# Review of a minibinder against an ArsR-type helix-turn-helix protein

The starting design was a helical minibinder of 64 residues that laid its second and third helices against a largely helical surface of the target, an HTH arsR-type domain-containing protein from Actinomycetota.

Target sequence: MVKSRRSTSTEVLARCCTPGGDAPLSAHEALAMAGDLKVLADPVRLRLLSLIAASEASEACACDLVPSLGRSQPTVSHHLSVLTAAGFVTREQRGRWAWYRVVPERMAALGHAVAAFSDARG

Starting binder: PEWLREAERRFREMVRRGRASPLRLYFMVREVARAHGVSLIEGSRVQLAFLRERERIKRARAAQ

Predicted complex (target, then binder):
């Protein structure tokens, strides 16, 4: 069944009577989603995610991540803290070193939301 | 927990109104989880569960 879309989106239509499809994002919603995407829009953080995901059991020690990136320990530690705070990885202290694991549910949930834009514009 | 009951209530309402798209579920779960101090990780797991249930409902309706 083809859903009938109301005409061009307006703030009034988005606030009042969206007829059961994807309404245009509010400024607040765009800010929230952009915040998530900005965490991923960094080459060091993308490399960290790739390294952790490719590691055995999809977890990696900070001791291995620092030399793999060729960056300083404070730089790598900063990027890992950003990923952790956003929920893309989890951190567990194991003695002297922290261990990091990817959170596939967090990435999948964001990915499904991003993909929804392709459905709305055909 | 209280946040999950609220999220489930909103999910059922969104499904009833035909507004349970992946984009709308992402914002709804994120907002409810944040309002209750729930982690983005736990929120994401609940969001994926809602997406799976939404797909099940769509399949059941398509089968008549």
């Amino acid at each position: 069944m083809v859903k009938s879309r109301r005409s061009t989106s307006t703030e009034v239509l988005a606030r009042c009577c969206t007829p059961g499809g994807d309404a245009p994002l509010s400024a607040h919603e765009a800010l929230a989603m952009a915040g998530d995407l900005k965490v991923l829009a960094d080459p060091v953080r993308l490399r960290l995610l790739s390294l952790i995901a490719a590691s055995e059991a999809s977890e990696a020690c900070a001791c291995d991540l620092v030399p793999s990136l060729g960056r300083s320990q404070p730089t790598v530690s900063h990027h890992l803290s950003v990923l952790t705070a956003a929920g893309f990885v989890t951190r567990e202290q194991r003695g002297r070193w922290a261990w990091y694991r990817v959170v596939p549910e967090r990435m999948a949930a964001l990915g499904h939301a991003v993909a929804a834009f392709s459905d709305a514009r055909g | 927990p209280e946040w999950l009951r609220e999220a489930e209530r909103r999910f059922r309402e969104m499904v009833r109104r035909g507004r349970a798209s992946p984009l709308r579920l992402y914002f709804m779960v994120r907002e409810v989880a944040r309002a209750h101090g729930v982690s983005l990780i736990e929120g994401s797991r609940v969001q994926l569960a809602f997406l799976r249930e939404r797909e099940r409902i769509k399949r059941a309706r398509a089968a008549q």

From the binder's helix 2, Leu23, Tyr26 and Phe27 covered a hydrophobic patch around target Met33, while Arg24 and Arg30 formed salt bridges with target Glu29 and Asp36, respectively. Helix 3 ran alongside the target helix carrying Glu105, Arg106, Ala109 and His112. Every structure and binding outcome here came from computation, not experiment.

Each variant was compared with the parent sequence, meaning the best design at that point.

## 1. Phe27Leu

Binder Phe27, in helix 2, lay against target Leu25, Glu29 and Met33. The model suggested that Phe27Leu left affinity higher than before, and the substitution was kept.

Leucine retained only the Glu29 contact, but binder Pro22 reached target Ala116, and binder Tyr26 gained contacts with target Arg106 and Ala109. The smaller side chain may have let its neighbours settle closer.

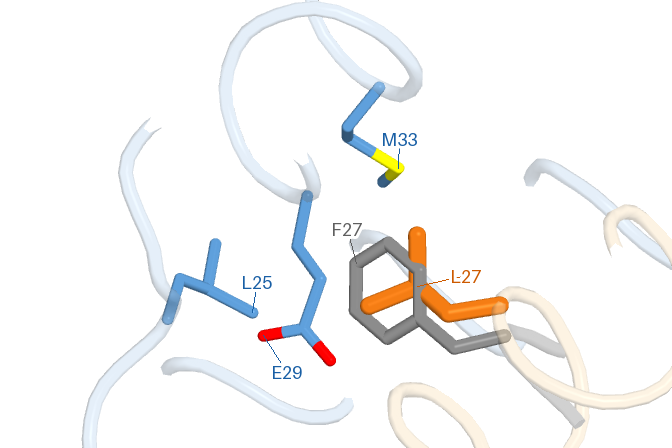
Phe27Leu, with the old side chain in gray, the new one in orange, and target Leu25, Glu29 and Met33 in blue. These views use one predicted model apiece and draw its polar contacts as dashes; only those that persist from model to model count as bonds in the text.

## 2. Leu40Pro

Binder Leu40, in helix 3, touched target Ala86 and Arg106. Leu40Pro likely made a better binder than the parent sequence and was carried forward.

Proline kept both partners, and binder Arg30 gained a hydrogen bond to the backbone of target Ala32. Proline is often tolerated early in a helix, where its rigidity may have steadied the interface.

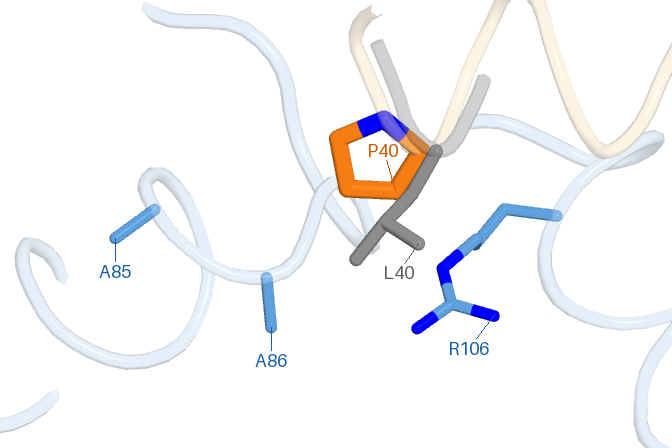
Leu40Pro beside target Ala85, Ala86 and Arg106.

## 3. Ala7Val

Binder Ala7, in helix 1, had no consistent contact with the target. The Ala7Val variant was predicted to bind about as well as the parent sequence, which stayed in place.

Valine also remained off the interface. Hydrogen bonds from binder Arg19 and Gln47 to the target backbone disappeared without evident cost.

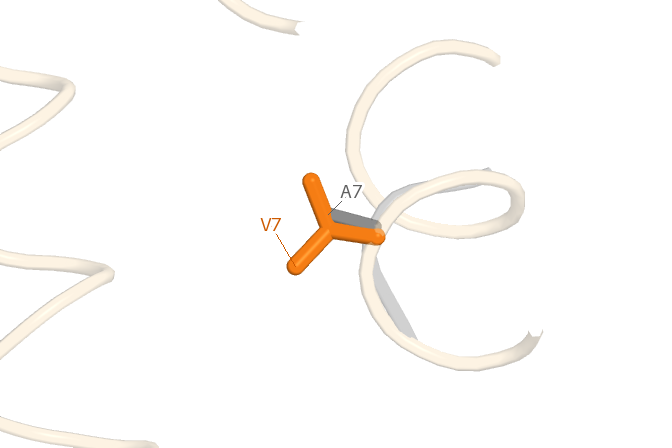
Ala7Val, with no target residue near enough to be drawn.

## 4. Leu51Glu

Binder Leu51, in helix 3, rested against target His112. With Leu51Glu introduced, the computed verdict for binding was a large improvement, and this variant became the parent sequence.

Glutamate stayed against His112 and added a hydrogen bond to it. A carboxylate can accept a bond from the histidine ring, which leucine cannot do. That gain apparently outweighed the hydrogen bonds lost by binder Arg19, Arg24 and Tyr26.

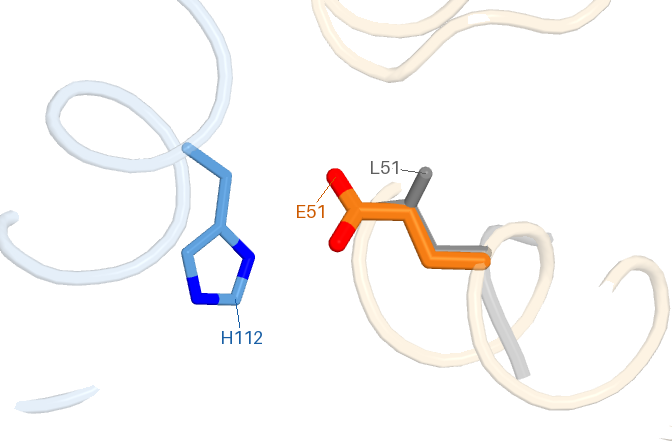
Leu51Glu next to target His112.

## 5. Gln47Pro

Binder Gln47, in helix 3, lay against target Ala109 and hydrogen-bonded to its backbone. According to the model, Gln47Pro left affinity far lower, so glutamine stayed.

Proline only grazed Ala109. The binder shifted, and its Pro40 and Ile41 lost contacts with target Arg106, Gly87 and Val103. Unlike position 40, this site lay deep within the helix, where proline probably distorted the backbone.

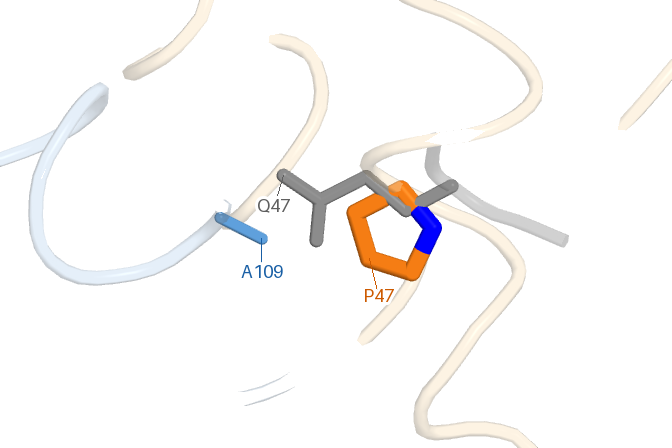
Gln47Pro beside target Ala109.

## 6. Tyr26Ala

Binder Tyr26, in helix 2, nestled among target Met33, Leu110 and Ala113 and hydrogen-bonded to Asp36. Tyr26Ala likely gave a far poorer binder than the parent sequence and was dropped.

Alanine managed only a faint contact with Ala113. The loss probably reflected the removal of both the ring that covered the hydrophobic patch and the hydroxyl that paired with the neighbouring acid.

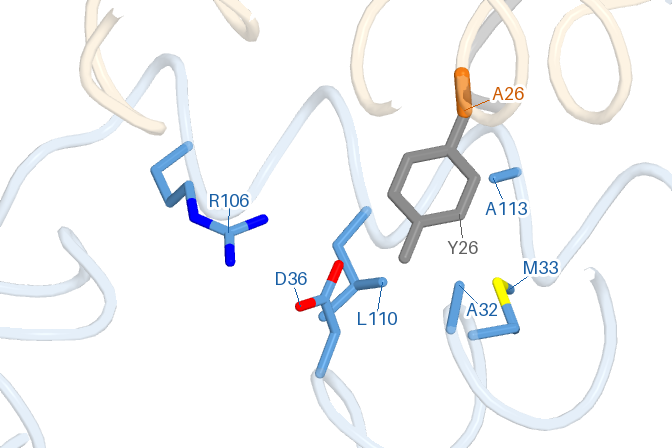
Tyr26Ala among target Met33, Asp36, Leu110 and Ala113.

## 7. Gln47Arg

This substitution replaced the binder glutamine that touched target Ala109 and bonded to its backbone. The Gln47Arg variant was predicted to be a much weaker binder than the parent sequence and was not kept.

Arginine preserved both interactions, so its own contacts did not explain the result. Binder Tyr26 lost target Met33 while gaining Arg106 and Ala109, hinting that the longer, charged side chain disturbed the surrounding fit.

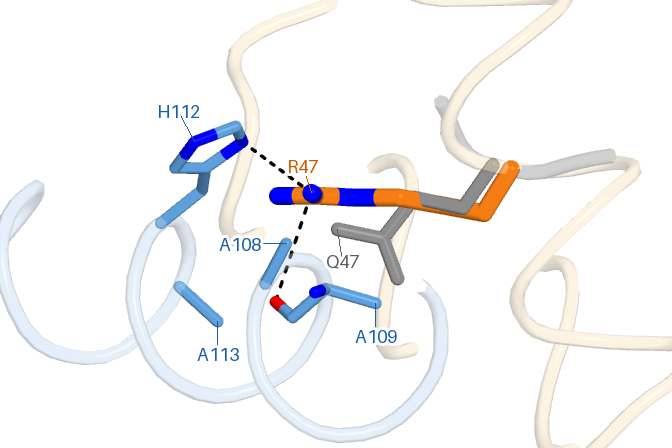
Gln47Arg with target Ala108, Ala109, His112 and Ala113.

## 8. Ile41Arg

Binder Ile41, in helix 3, sat against target Gly87 and Val103. When Ile41Arg was introduced, the modelled verdict for binding was impairment, and isoleucine was retained.

Arginine kept Val103 but lost Gly87, and binder Ser44 traded target Arg106 for Glu105. A compact hydrophobic side chain seemed better suited to these nonpolar loop residues than a long, charged one.

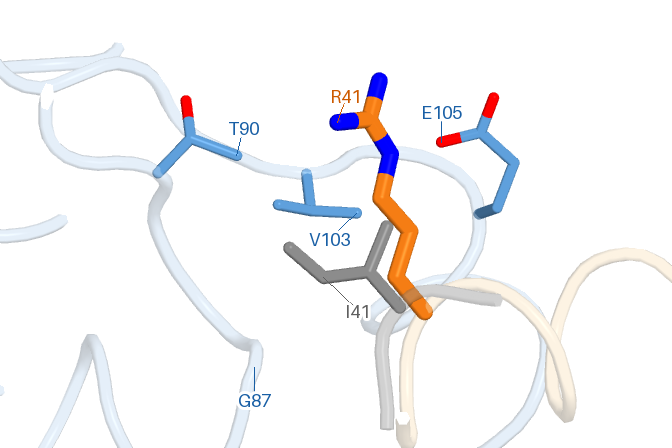
Ile41Arg near target Gly87, Thr90, Val103 and Glu105.

## 9. Tyr26Val

Valine replaced the binder tyrosine that linked target Asp36 with Met33, Leu110 and Ala113. The model put affinity far lower after Tyr26Val, and the variant was set aside.

The binder could not be placed reliably, leaving no new contacts to interpret. Taken with Tyr26Ala, the result suggested that a small hydrophobic residue could not stand in for tyrosine.

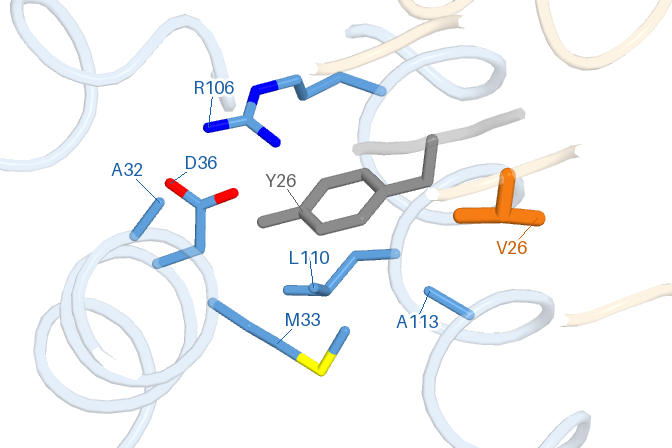
Tyr26Val with target Met33, Asp36, Leu110 and Ala113.

## 10. Arg24Ile

Binder Arg24, in helix 2, formed a salt bridge with target Glu29 and a hydrogen bond to the backbone of Ala23. Arg24Ile likely produced a poorer binder, and the parent sequence stood.

Isoleucine made neither interaction and merely brushed target Gly21. A new contact between binder Arg19 and target Asp22 apparently could not make up for the lost polar pairing.

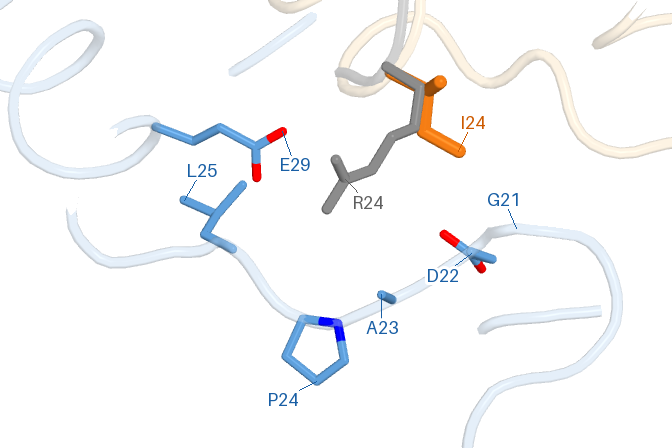
Arg24Ile beside target Gly21, Asp22, Ala23 and Glu29.

## 11. Arg19Met

In the parent sequence, binder Arg19 reached from a loop to touch target Gly20. The Arg19Met variant showed essentially no difference in predicted binding and was not adopted.

Methionine made only glancing contact with target Gly20 and Gly21, suggesting that the arginine's charge contributed little at this edge of the site.

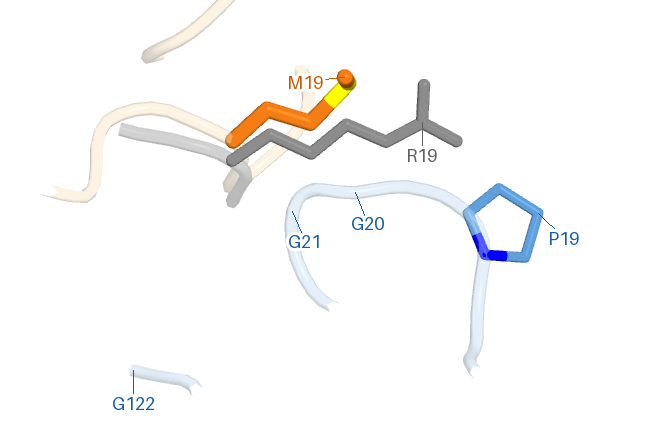
Arg19Met near target Gly20 and Gly21.

## 12. Arg54Met

Binder Arg54, in helix 3, only skimmed target Gly122. With Arg54Met in place, the computed verdict for binding was no appreciable change, so arginine remained.

Methionine found no lasting partner on the target, but there had probably been little to lose.

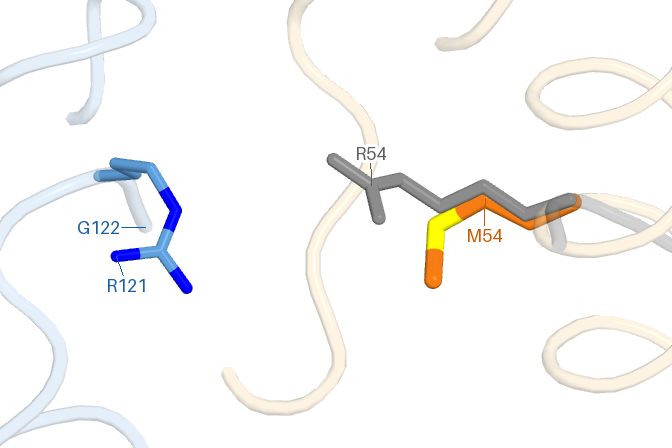
Arg54Met near target Arg121 and Gly122.

## 13. Glu51Lys

Binder Glu51 lay against target His112 and hydrogen-bonded to it. The model suggested that Glu51Lys left affinity lower than before, and glutamate was kept.

Lysine still touched His112 but, like the original leucine, made no hydrogen bond, which pointed to that bond as glutamate's advantage. Binder Tyr26 also lost target Met33 while gaining other contacts, so the cause may not have been purely local.

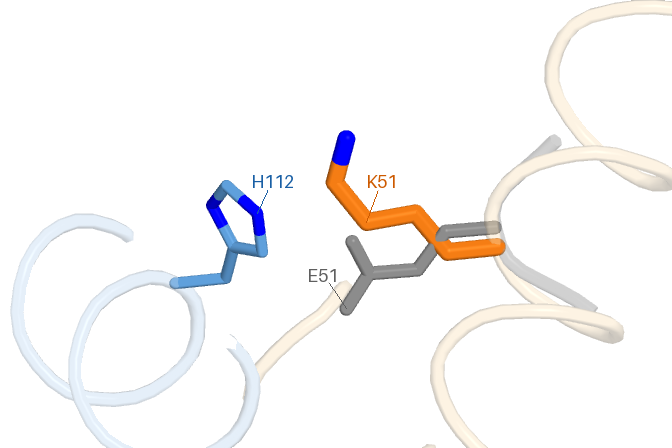
Glu51Lys next to target His112.

## 14. Ser44Gln

Binder Ser44, in helix 3, was tucked against target Arg106. Ser44Gln likely made a far poorer binder than the parent sequence and was discarded.

No dependable arrangement of the complex emerged. One plausible reading was that the closely spaced binder and target helices left too little room for glutamine.

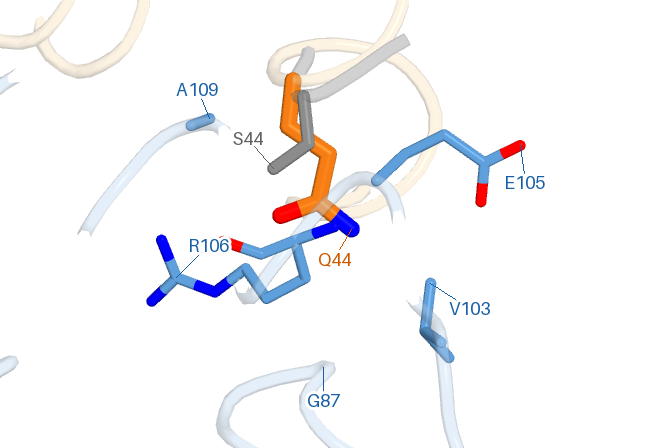
Ser44Gln among target Val103, Glu105, Arg106 and Ala109.

## 15. Gly18Leu

Binder Gly18, in a loop, had only marginal contact with target Gly122. The Gly18Leu variant was predicted to bind much like the parent sequence and was not carried forward.

Leucine brushed target Gly21 instead, apparently finding no pocket in which to bury its added bulk.

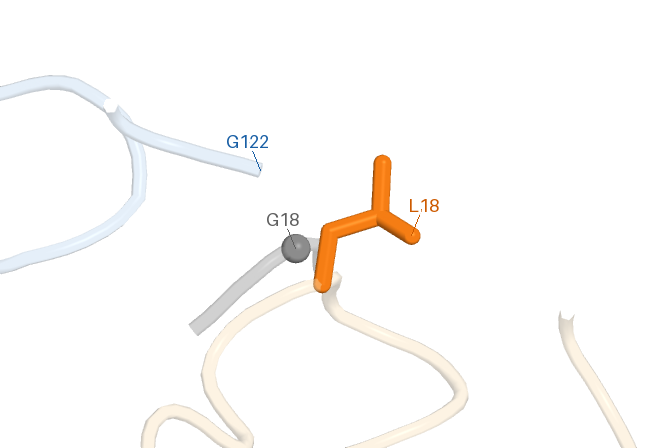
Gly18Leu near target Gly122.

## 16. Arg54Lys

This substitution preserved the positive charge of binder Arg54, which lightly touched target Gly122. For Arg54Lys, the modelled verdict for binding was essentially no change, and the parent sequence was retained.

Lysine formed a hydrogen bond to the backbone of Gly122. A bond to the last residue of the target chain, probably exposed and mobile, may have been worth little.

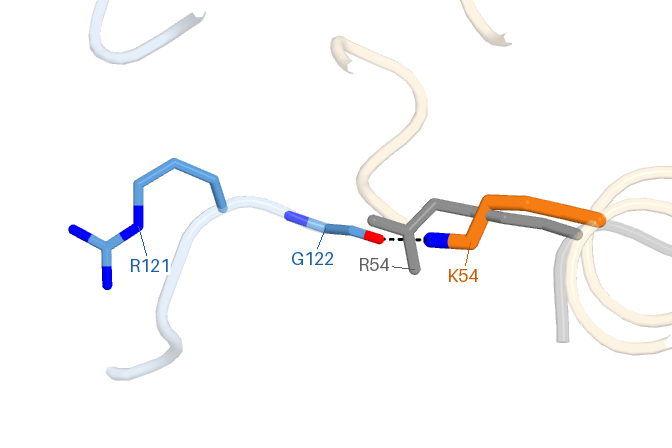
Arg54Lys beside target Arg121 and Gly122.

## The final design and what the target wanted

The best design combined Phe27Leu/Leu40Pro/Leu51Glu. It was predicted to bind far better than the starting design, and its interface was modelled with confidence.

Final binder: PEWLREAERRFREMVRRGRASPLRLYLMVREVARAHGVSPIEGSRVQLAFERERERIKRARAAQ

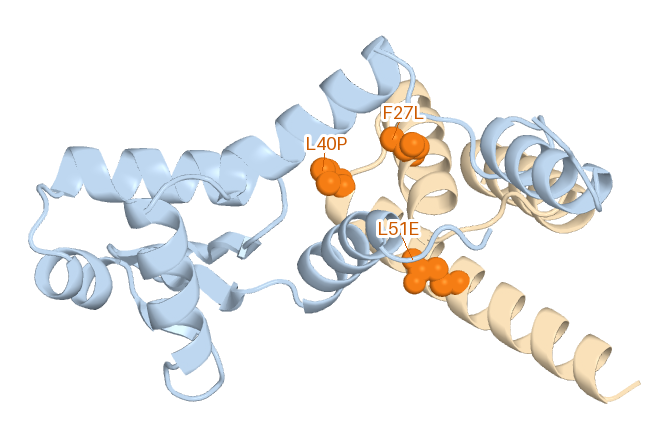
The whole final complex, with the target in pale blue, the binder in pale orange and the Phe27Leu/Leu40Pro/Leu51Glu side chains as orange spheres.

On the binder's helix 2, the predictions favored tyrosine at 26 to span the target's Met33 patch and Asp36, arginine at 24 to pair with target Glu29, and leucine over phenylalanine at 27. Binder Pro22, Leu23 and Arg30 added nonpolar contacts and a salt bridge, although they were never varied.

On helix 3, they favored proline at 40, hydrophobic isoleucine at 41, small serine at 44, neutral glutamine at 47, and glutamate at 51 as a hydrogen-bond partner for target His112.

The substitutions tried at binder positions 7, 18, 19 and 54 made little predicted difference. The changes to avoid, by these predictions, were shrinking Tyr26, enlarging Ser44, putting proline at 47, making Arg24 hydrophobic, and placing a positive charge at 41, 47 or 51.